Target, an HTH deoR-type domain-containing protein (possibly one domain of it): MGVLKIESDSLKHLTSLIEKLVSQKDERRIGRAEFAHLLNIEPETLDRKIRDGLITRPFKDGRKSYWFSSYVQTIVKDTTNSANIATE

Starting binder, a nanobody of 124 residues: QVQLVESGGSLVQPGGSLRLSCAASSRGAAHYTMGWFRQAPGKEREFVAAINGDGDRTNYADSAKGRFTLSRDNTKNTVYLQMNSLKPDDTAVYYCAASAMQRSGWRVETAYYWGQGTQVTVSS

Predicted complex (target, then binder):
Amino acid sequence: MGVLKIESDSLKHLTSLIEKLVSQKDERRIGRAEFAHLLNIEPETLDRKIRDGLITRPFKDGRKSYWFSSYVQTIVKDTTNSANIATE
Amino acid sequence: QVQLVESGGSLVQPGGSLRLSCAASSRGAAHYTMGWFRQAPGKEREFVAAINGDGDRTNYADSAKGRFTLSRDNTKNTVYLQMNSLKPDDTAVYYCAASAMQRSGWRVETAYYWGQGTQVTVSS
């Protein structure tokens, strides 16, 4: 709980930069390792969140899994603002 | 944030048809299960239909089966609800919703984002 709160200002700044990039209409593809890094979790934890339905399954490009950066941005912002009781 | 904007609600006669649209603000919406709920006056918001991100799975409430068809166009970040054979009981505000939940059913508690709603009225 306190660790996420300490990280939240840095995550808000990163989120702002991502929003600026997206507003330039440059959707980019975010892989598993990068997504886990942006959430400050291990990739195996990301895999569990996907299995639990907390994060959507990725799209595939051949063997590579990816998410659109605007989705990743939303999840990063929701995680930093997770004090809400509205979930599921 | 994903913003959802509904359109297409209007007054129609019983037996008529209507097509609702829900445009999403970003390409990331393609990852979400998206769908429609509705709320008639004095009733709780109820599930109507949902379609997964890939577009290959749809789910309909019993009241919608056979009459409503949900589809999505991810190049336009839009989902469509085609409503045929409309009845007065279909009168409601229709809400677009998006959920990251892939395993759960489409309940009000599982939706992450909501549109503002569009009014559908079926009356002579």
């Amino acid at each position: 709980m306190g660790v996420l709160k300490i990280e939240s200002d840095s995550l808000k700044h990163l989120t702002s930069l991502i929003e600026k990039l997206v507003s330039q209409k440059d959707e980019r593809r975010i892989g598993r390792a990068e997504f886990a890094h942006l959430l400050n979790i291990e990739p195996e934890t990301l895999d569990r969140k996907i299995r639990d339905g907390l994060i959507t399954r990725p799209f595939k490009d051949g063997r590579k899994s990816y998410w659109f950066s605007s989705y990743v941005q939303t999840i990063v912002k929701d995680t930093t603002n997770s004090a809400n009781i509205a979930t599921e | 944030q994903v913003q959802l904007v509904e359109s297409g609600g209007s007054l129609v006669q019983p037996g008529g048809s209507l097509r609702l649209s829900c445009a999403a603000s970003s390409r990331g919406a393609a990852h979400y299960t998206m769908g429609w709920f509705r709320q008639a006056p004095g009733k709780e918001r109820e599930f109507v239909a949902a379609i997964n991100g890939d577009g290959d799975r749809t789910n309909y409430a019993d009241s919608a089966k056979g009459r409503f068809t949900l589809s999505r166009d991810n190049t336009k970040n839009t989902v469509y609800l085609q409503m045929n054979s409309l009845k007065p009981d279909d009168t409601a505000v229709y809400y677009c919703a998006a959920s990251a939940m892939q395993r759960s059913g489409w309940r009000v508690e599982t939706a992450y984002y909501w549109g503002q709603g569009t009014q559908v009225t079926v009356s002579s």

The target site spans helical residues S70, Y71, T74, I75, D78 and I85, strand residues F59 and Y66 to F68, and loop residues E27 and G53 to P58. Numbering runs sequentially along each chain, without an antibody scheme.

All structures and outcomes here are computed, and none has been tested experimentally. Each mutant is made from the template, the best design so far, and replaces it only by improving on it. The first template is the starting nanobody, which has no reliable modelled position on the target.

## Mutant 1

What does changing D to N at position 54, in the binder's CDR2, do?

Result: Predicted affinity is about the same. The change removes a negative charge while keeping the shape, but neither design docks convincingly, so there are no contacts to compare.

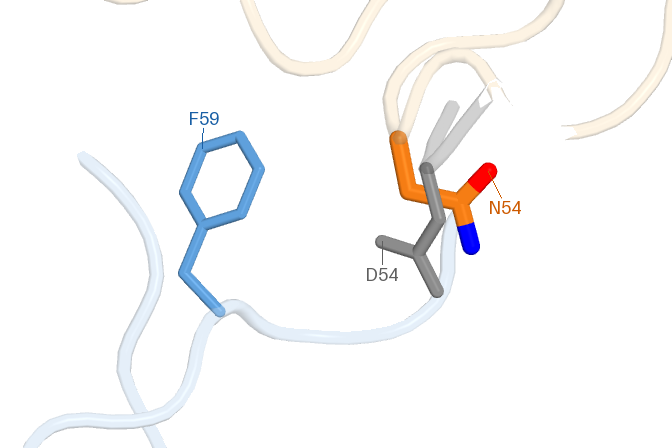
D to N at position 54, with the old side chain in gray, the new one in orange and target F59 in blue. Only one of the repeated predictions is pictured each time, with dashes for its possible hydrogen bonds; the text goes by what most predictions agree on, which may be fewer bonds.

## Mutant 2

How do two CDR1 changes, R to K at position 27 and H to V at position 31, fare together?

Result: The modelled interaction gets weaker. One keeps a positive charge and the other trades a ring for a small branched group. With the pose still uncertain, the cause is unclear.

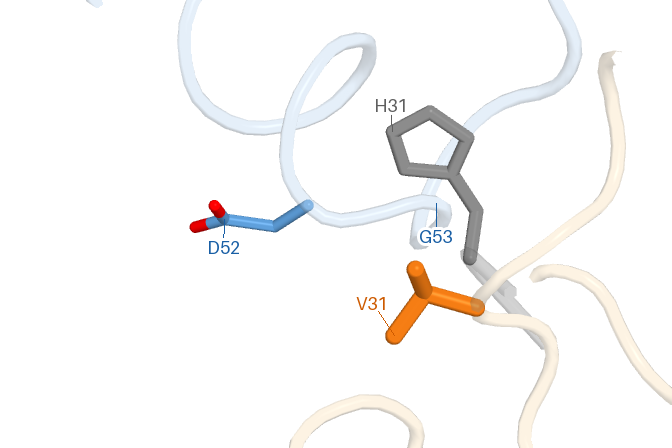
H to V at position 31 with target D52 and G53, the old binder overlaid on the new pose.

## Mutant 3

What about H to I at position 31 with A to L at position 100, in CDR3?

Result: Predicted affinity is lower. Both positions become more hydrophobic, yet the binder remains unsettled, and neither change can be blamed alone.

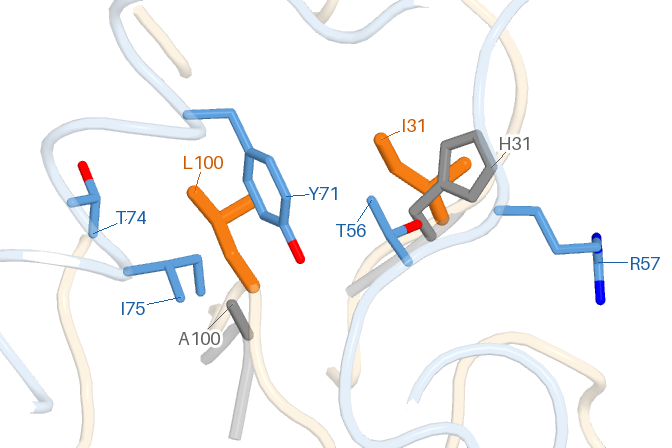
H to I at position 31 and A to L at position 100 with target T56, R57, Y71, T74 and I75, the old binder overlaid on the new pose.

## Mutant 4

What follows from H to F at position 31?

Result: The modelled interaction gets weaker. Phenylalanine keeps a ring but lacks histidine's polar nitrogens. There is no dependable pose to show why that matters in this template.

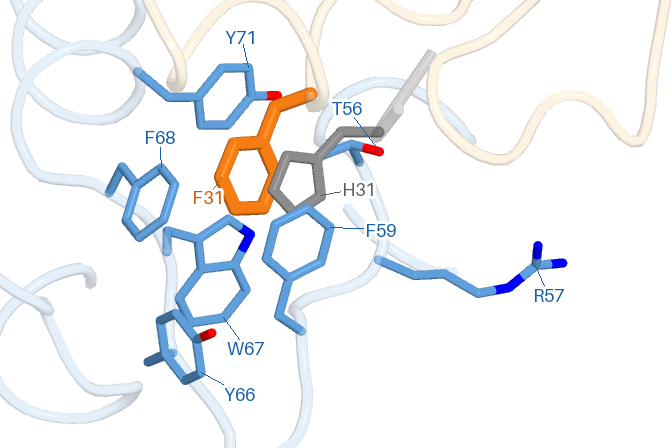
H to F at position 31, with target residues including T56, F59, W67 and Y71.

## Mutant 5

How does the design respond to Y to K at position 112, in CDR3?

Result: Predicted affinity is essentially unchanged. A flexible, positive side chain replaces an aromatic one, and the binder's placement stays in doubt.

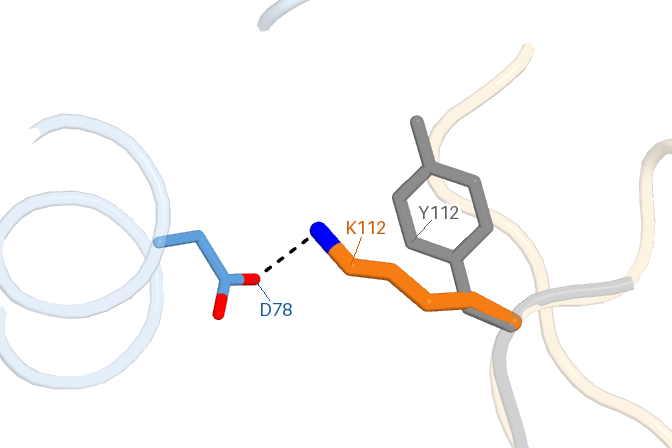
Y to K at position 112 with target D78, the old binder overlaid on the new pose.

## Mutant 6

What is the effect of Y to F at position 113, in CDR3?

Result: The modelled interaction stays much as it was. Removing this hydroxyl leaves the docking unresolved, and the starting nanobody is still the template.

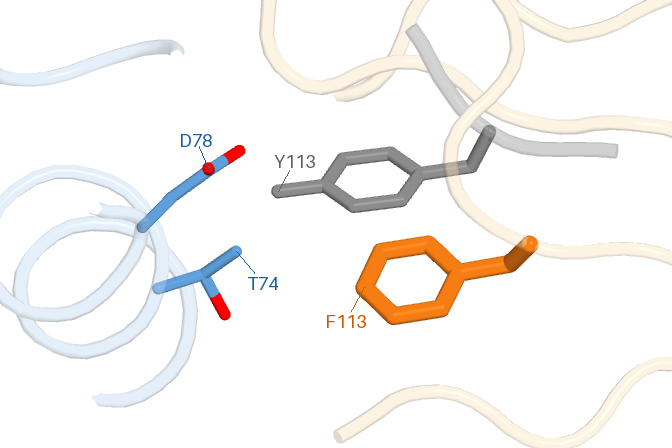
Y to F at position 113, with target T74 and D78.

## Mutant 7

What happens with Y to F at position 32, in CDR1?

Result: The modelled interface improves greatly, and this mutant becomes the template. The binder now takes a defined pose, with its F32 against target Y71 and T74. Only a hydroxyl has gone, which suggests that the ring tip lies where an extra polar group would be crowded or lack a partner.

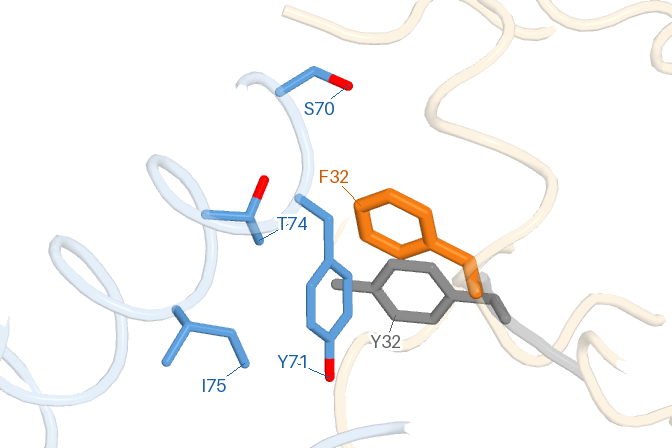
Y to F at position 32, with target S70, Y71, T74 and I75.

## Mutant 8

What does Y to D at position 112 do?

Result: Predicted affinity is higher, and D112 joins F32 in the template. The tyrosine rests on target T74 and D78. The aspartate keeps the T74 contact but brings its negative charge near D78, which would ordinarily be unfavorable.

Elsewhere, binder A100 gains contact with target T74, and binder Q102 gains contact with target L54 while losing a backbone hydrogen bond to G53. These adjustments may contribute, but the contacts at position 112 do not explain the gain.

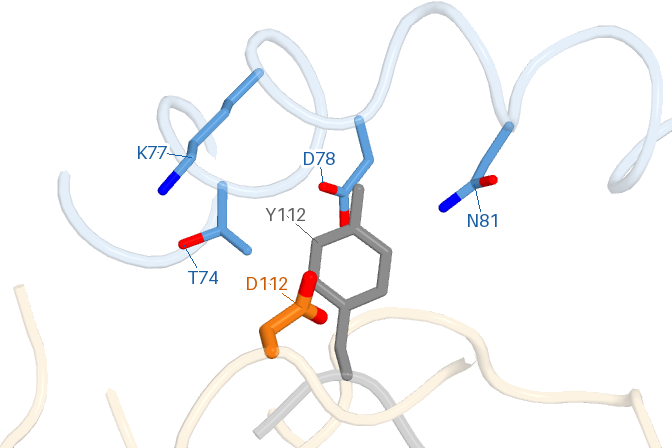
Y to D at position 112, with target T74, K77, D78 and N81.

## Mutant 9

How does A to Y at position 100 fare?

Result: The modelled interface deteriorates sharply. The alanine nestles among target Y71, T74 and I75, with a backbone hydrogen bond to Y71. Tyrosine keeps most of this but leaves T74 for N81, and the pose shifts.

Binder R27, G28 and M101 pick up contacts, while binder S26 loses its hydrogen bond to target E27, F32 comes off target T74, and Q102 no longer packs against target L54. The large ring probably fits only by displacing the binder.

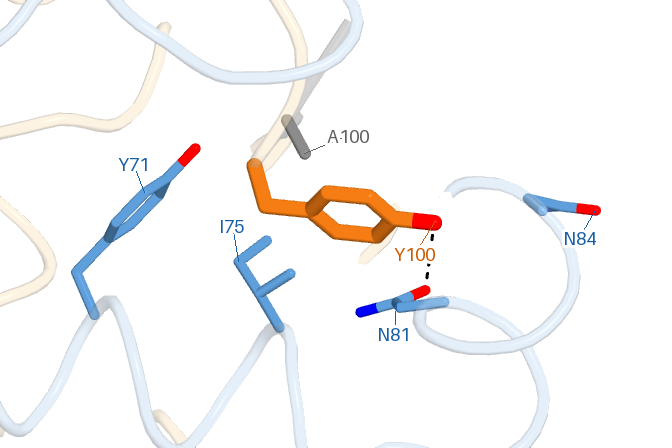
A to Y at position 100 with target Y71, I75, N81 and N84, the old binder overlaid on the new pose.

## Mutant 10

What follows from R to D at position 27 with D to E at position 112?

Result: Predicted affinity is far lower. Binder D27 still touches target F68, as the arginine does, but it also puts a negative charge against target E27. Binder E112 loses the aspartate's hold on target T74. Both repulsion and lost packing are plausible causes, and this pair cannot separate them.

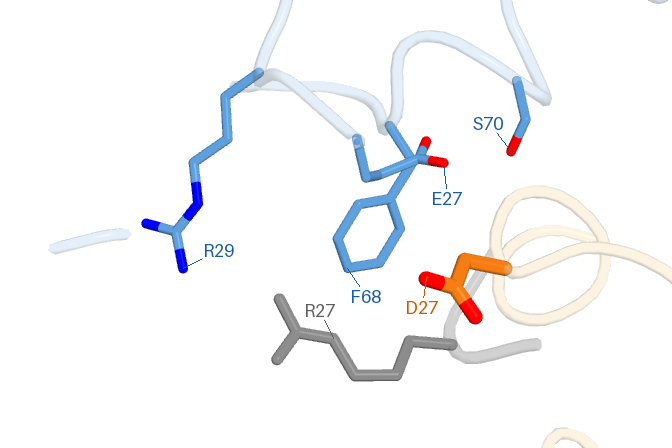
R to D at position 27, with target E27, R29, F68 and S70.

## Mutant 11

What is the effect of G to R at position 28, in CDR1?

Result: The modelled interaction gets much weaker. The glycine only grazes target E27, F68, S70 and Y71, and with arginine the binder can no longer be placed reliably. There may be too little room for so long a side chain, despite the acidic target residue nearby.

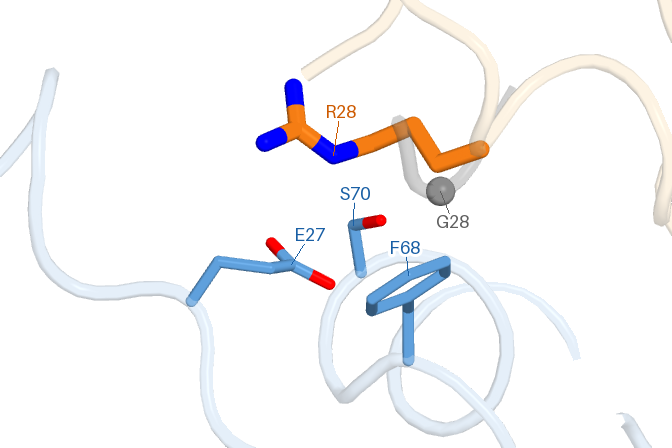
G to R at position 28, with target E27, F68 and S70.

## Mutant 12

How does the template respond to F to Y at position 32?

Result: Predicted affinity is much lower. Restoring the hydroxyl costs the defined pose in which the ring lies on target Y71 and T74. This mirrors mutant 7 and shows that the preference for phenylalanine persists with binder D112 present.

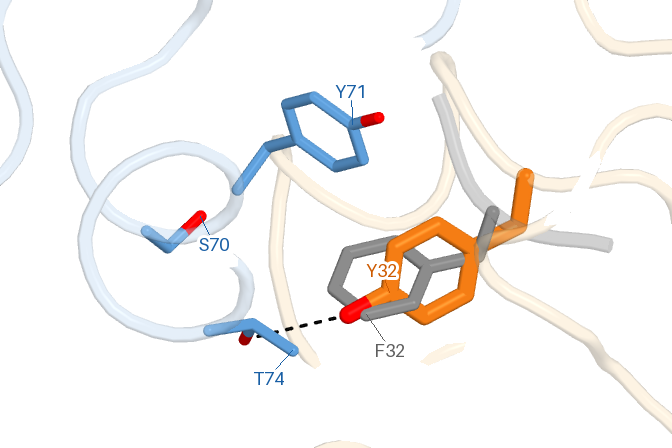
F to Y at position 32, with target S70, Y71 and T74.

## Mutant 13

What does S to R at position 104, in CDR3, do?

Result: The modelled interaction is about as strong as before, so the template keeps serine. That residue makes no lasting target contact, and arginine merely brushes target E88. The opposite charges probably meet too loosely to matter.

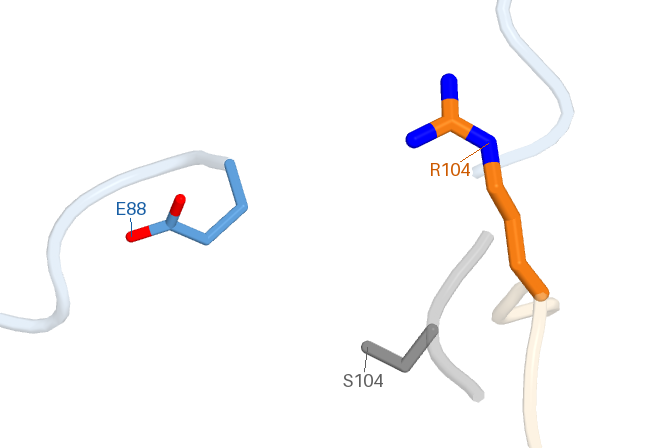
S to R at position 104, with target E88.

## Mutant 14

How do A to S at position 30, in CDR1, and Q to F at position 102, in CDR3, fare together?

Result: The modelled interface deteriorates. Binder A30 sits against target F59, whereas serine only skims F59 and F68. Binder Q102 lies along target L54, I55 and T56, whereas phenylalanine finds no steady partner. A new contact between binder F32 and target S70 apparently fails to compensate, and either change could be responsible.

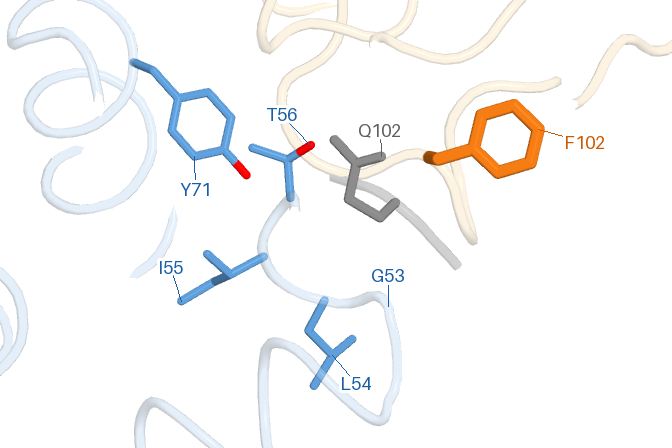
Q to F at position 102, with target G53, L54, I55, T56 and Y71.

## Mutant 15

What happens with G to A at position 28 and H to F at position 31?

Result: The modelled interaction gets stronger, and both changes enter the template. Binder A28 packs against target S70, which glycine hardly reaches. Binder F31 keeps histidine's contacts with target T56, F59, W67, F68 and Y71 and adds P58. It gives up a hydrogen bond to the F68 backbone but makes one from its own backbone to T56. Binder D54 also gains packing on target R57 and binder Q102 a hydrogen bond to target T56, while binder A30 leaves target F59.

A nonpolar ring plausibly suits this aromatic patch. Yet the same change alone lowers predicted affinity in mutant 4, so any benefit may depend on an established pose or on A28, and the gain belongs to the pair.

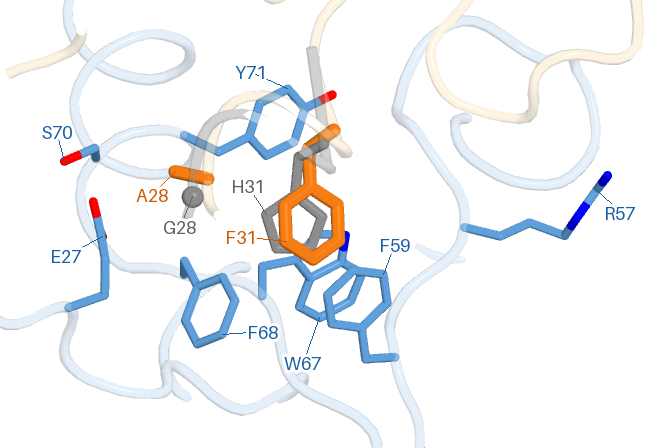
G to A at position 28 and H to F at position 31, with target residues including F59, W67, F68, S70 and Y71.

## Mutant 16

What is the effect of A to S at position 100?

Result: Predicted affinity is lower. Serine still touches target Y71, T74 and I75 and adds a hydrogen bond to D78, but the backbone bond to Y71 disappears. So does the backbone bond between binder Q102 and target L54, although binder A28 and D54 gain contacts. The new hydroxyl may draw CDR3 out of a better backbone arrangement.

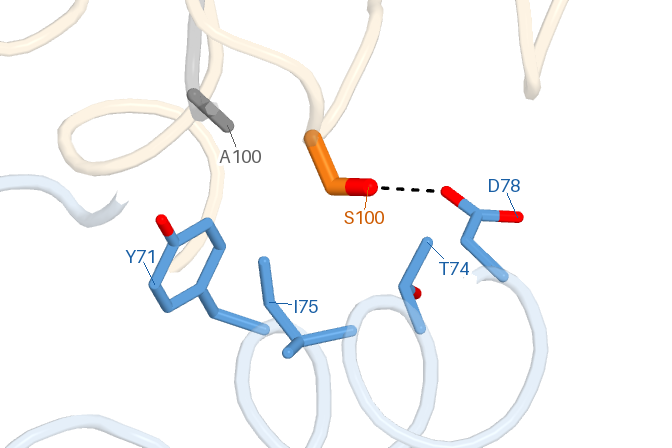
A to S at position 100, with target Y71, T74, I75 and D78.

## Mutant 17

How does Y to D at position 113 fare?

Result: The modelled interaction gets weaker. The tyrosine both leans on target T74 and hydrogen bonds to it, while aspartate, probably too short, makes no consistent contact. Binder S26 also loses its bond to target E27, and new contacts at binder A28 and D54 do not seem to cover the losses.

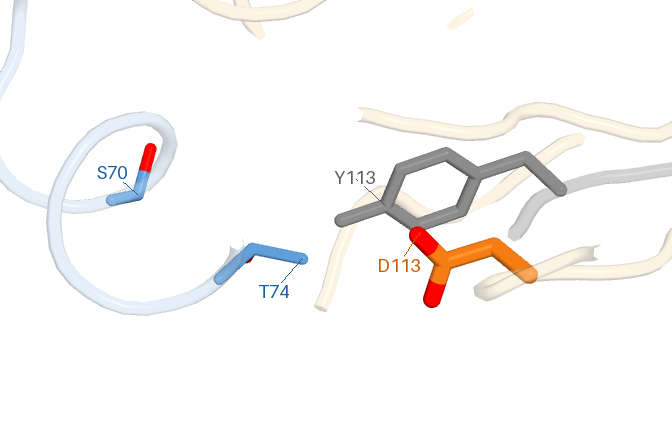
Y to D at position 113, with target S70 and T74.

## Mutant 18

What follows from R to F at position 27 with D to H at position 54?

Result: The modelled interface deteriorates severely. Binder F27 scarcely meets target F68, on which the arginine rests. Binder H54 touches target R57 and F59 and bonds to the R57 backbone, but the aspartate's salt bridge with R57 is gone.

Packing around CDR1 also rearranges, and hydrogen bonds from binder S26 to target E27 and from binder Q102 to target T56 are lost. The missing charge pair is a likely contributor, though neither change is tested alone.

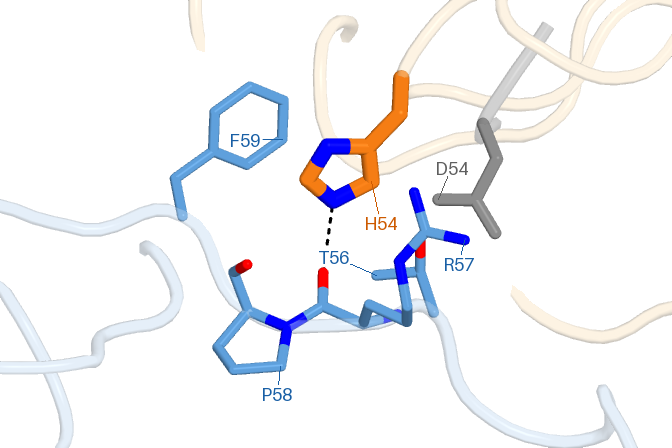
D to H at position 54, with target T56, R57, P58 and F59.

## Mutant 19

What does F to Q at position 32 do?

Result: Predicted affinity is far lower. Without the ring against target Y71 and T74, the binder has no trustworthy pose. Taken with the tyrosine results, this suggests that the helix surface here prefers a wholly nonpolar partner.

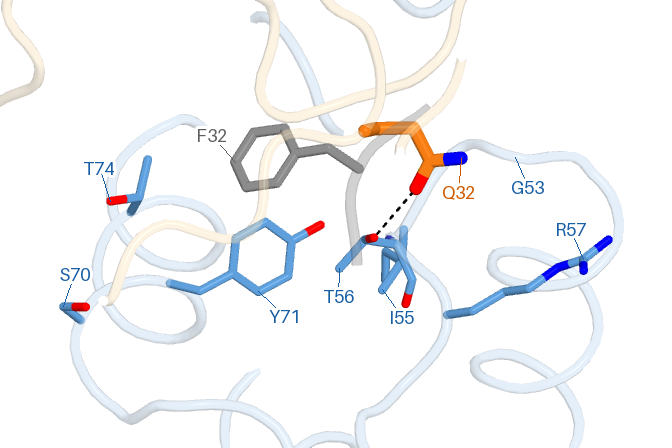
F to Q at position 32, with target residues including S70, Y71 and T74.

## The resulting design

The best design overall is mutant 15: QVQLVESGGSLVQPGGSLRLSCAASSRAAAFFTMGWFRQAPGKEREFVAAINGDGDRTNYADSAKGRFTLSRDNTKNTVYLQMNSLKPDDTAVYYCAASAMQRSGWRVETADYWGQGTQVTVSS

It carries G to A at position 28, H to F at position 31, Y to F at position 32 and Y to D at position 112. Its predicted affinity is far higher than the starting nanobody's, and its interface is modelled with confidence.

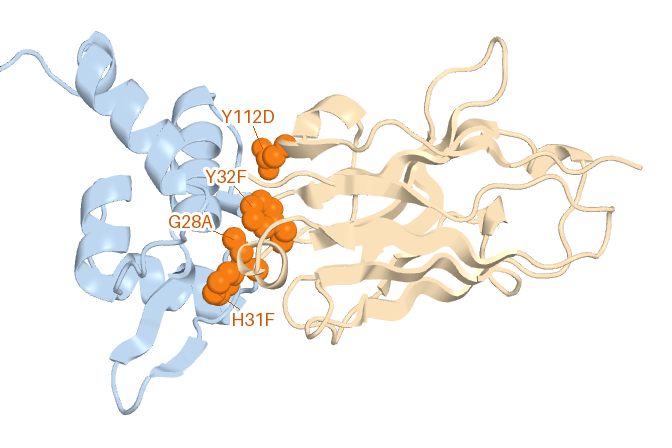
The whole final complex, with the target in pale blue, the binder in pale orange and side chains that differ from the start as orange spheres.

## What this target wants

The predictions most clearly favor phenylalanine at binder position 32, against target Y71 and T74. With that in place, they favor the pairing of a small alanine at position 28, on target S70, with phenylalanine at position 31, among target F59, W67, F68 and Y71.

In CDR3, they favor alanine at position 100 against the target helix and an aromatic ring at position 113 on target T74. Aspartate beats tyrosine at position 112, for unclear reasons. The best model also has binder Q102 hydrogen bonded to target L54 and T56, binder M101 on target I75 and I85, binder S26 and R27 on target E27 and F68 respectively, and binder D54 and D56 in salt bridges with target R57. The individual worth of these contacts is not established.

The predictions disfavor tyrosine or glutamine at binder position 32, arginine at 28, bulk or a hydroxyl at 100, and aspartate at 113. Less certainly, because the evidence comes from paired changes, they also argue against placing an acid beside target E27, giving up the salt bridge at binder position 54, or replacing binder Q102 with phenylalanine.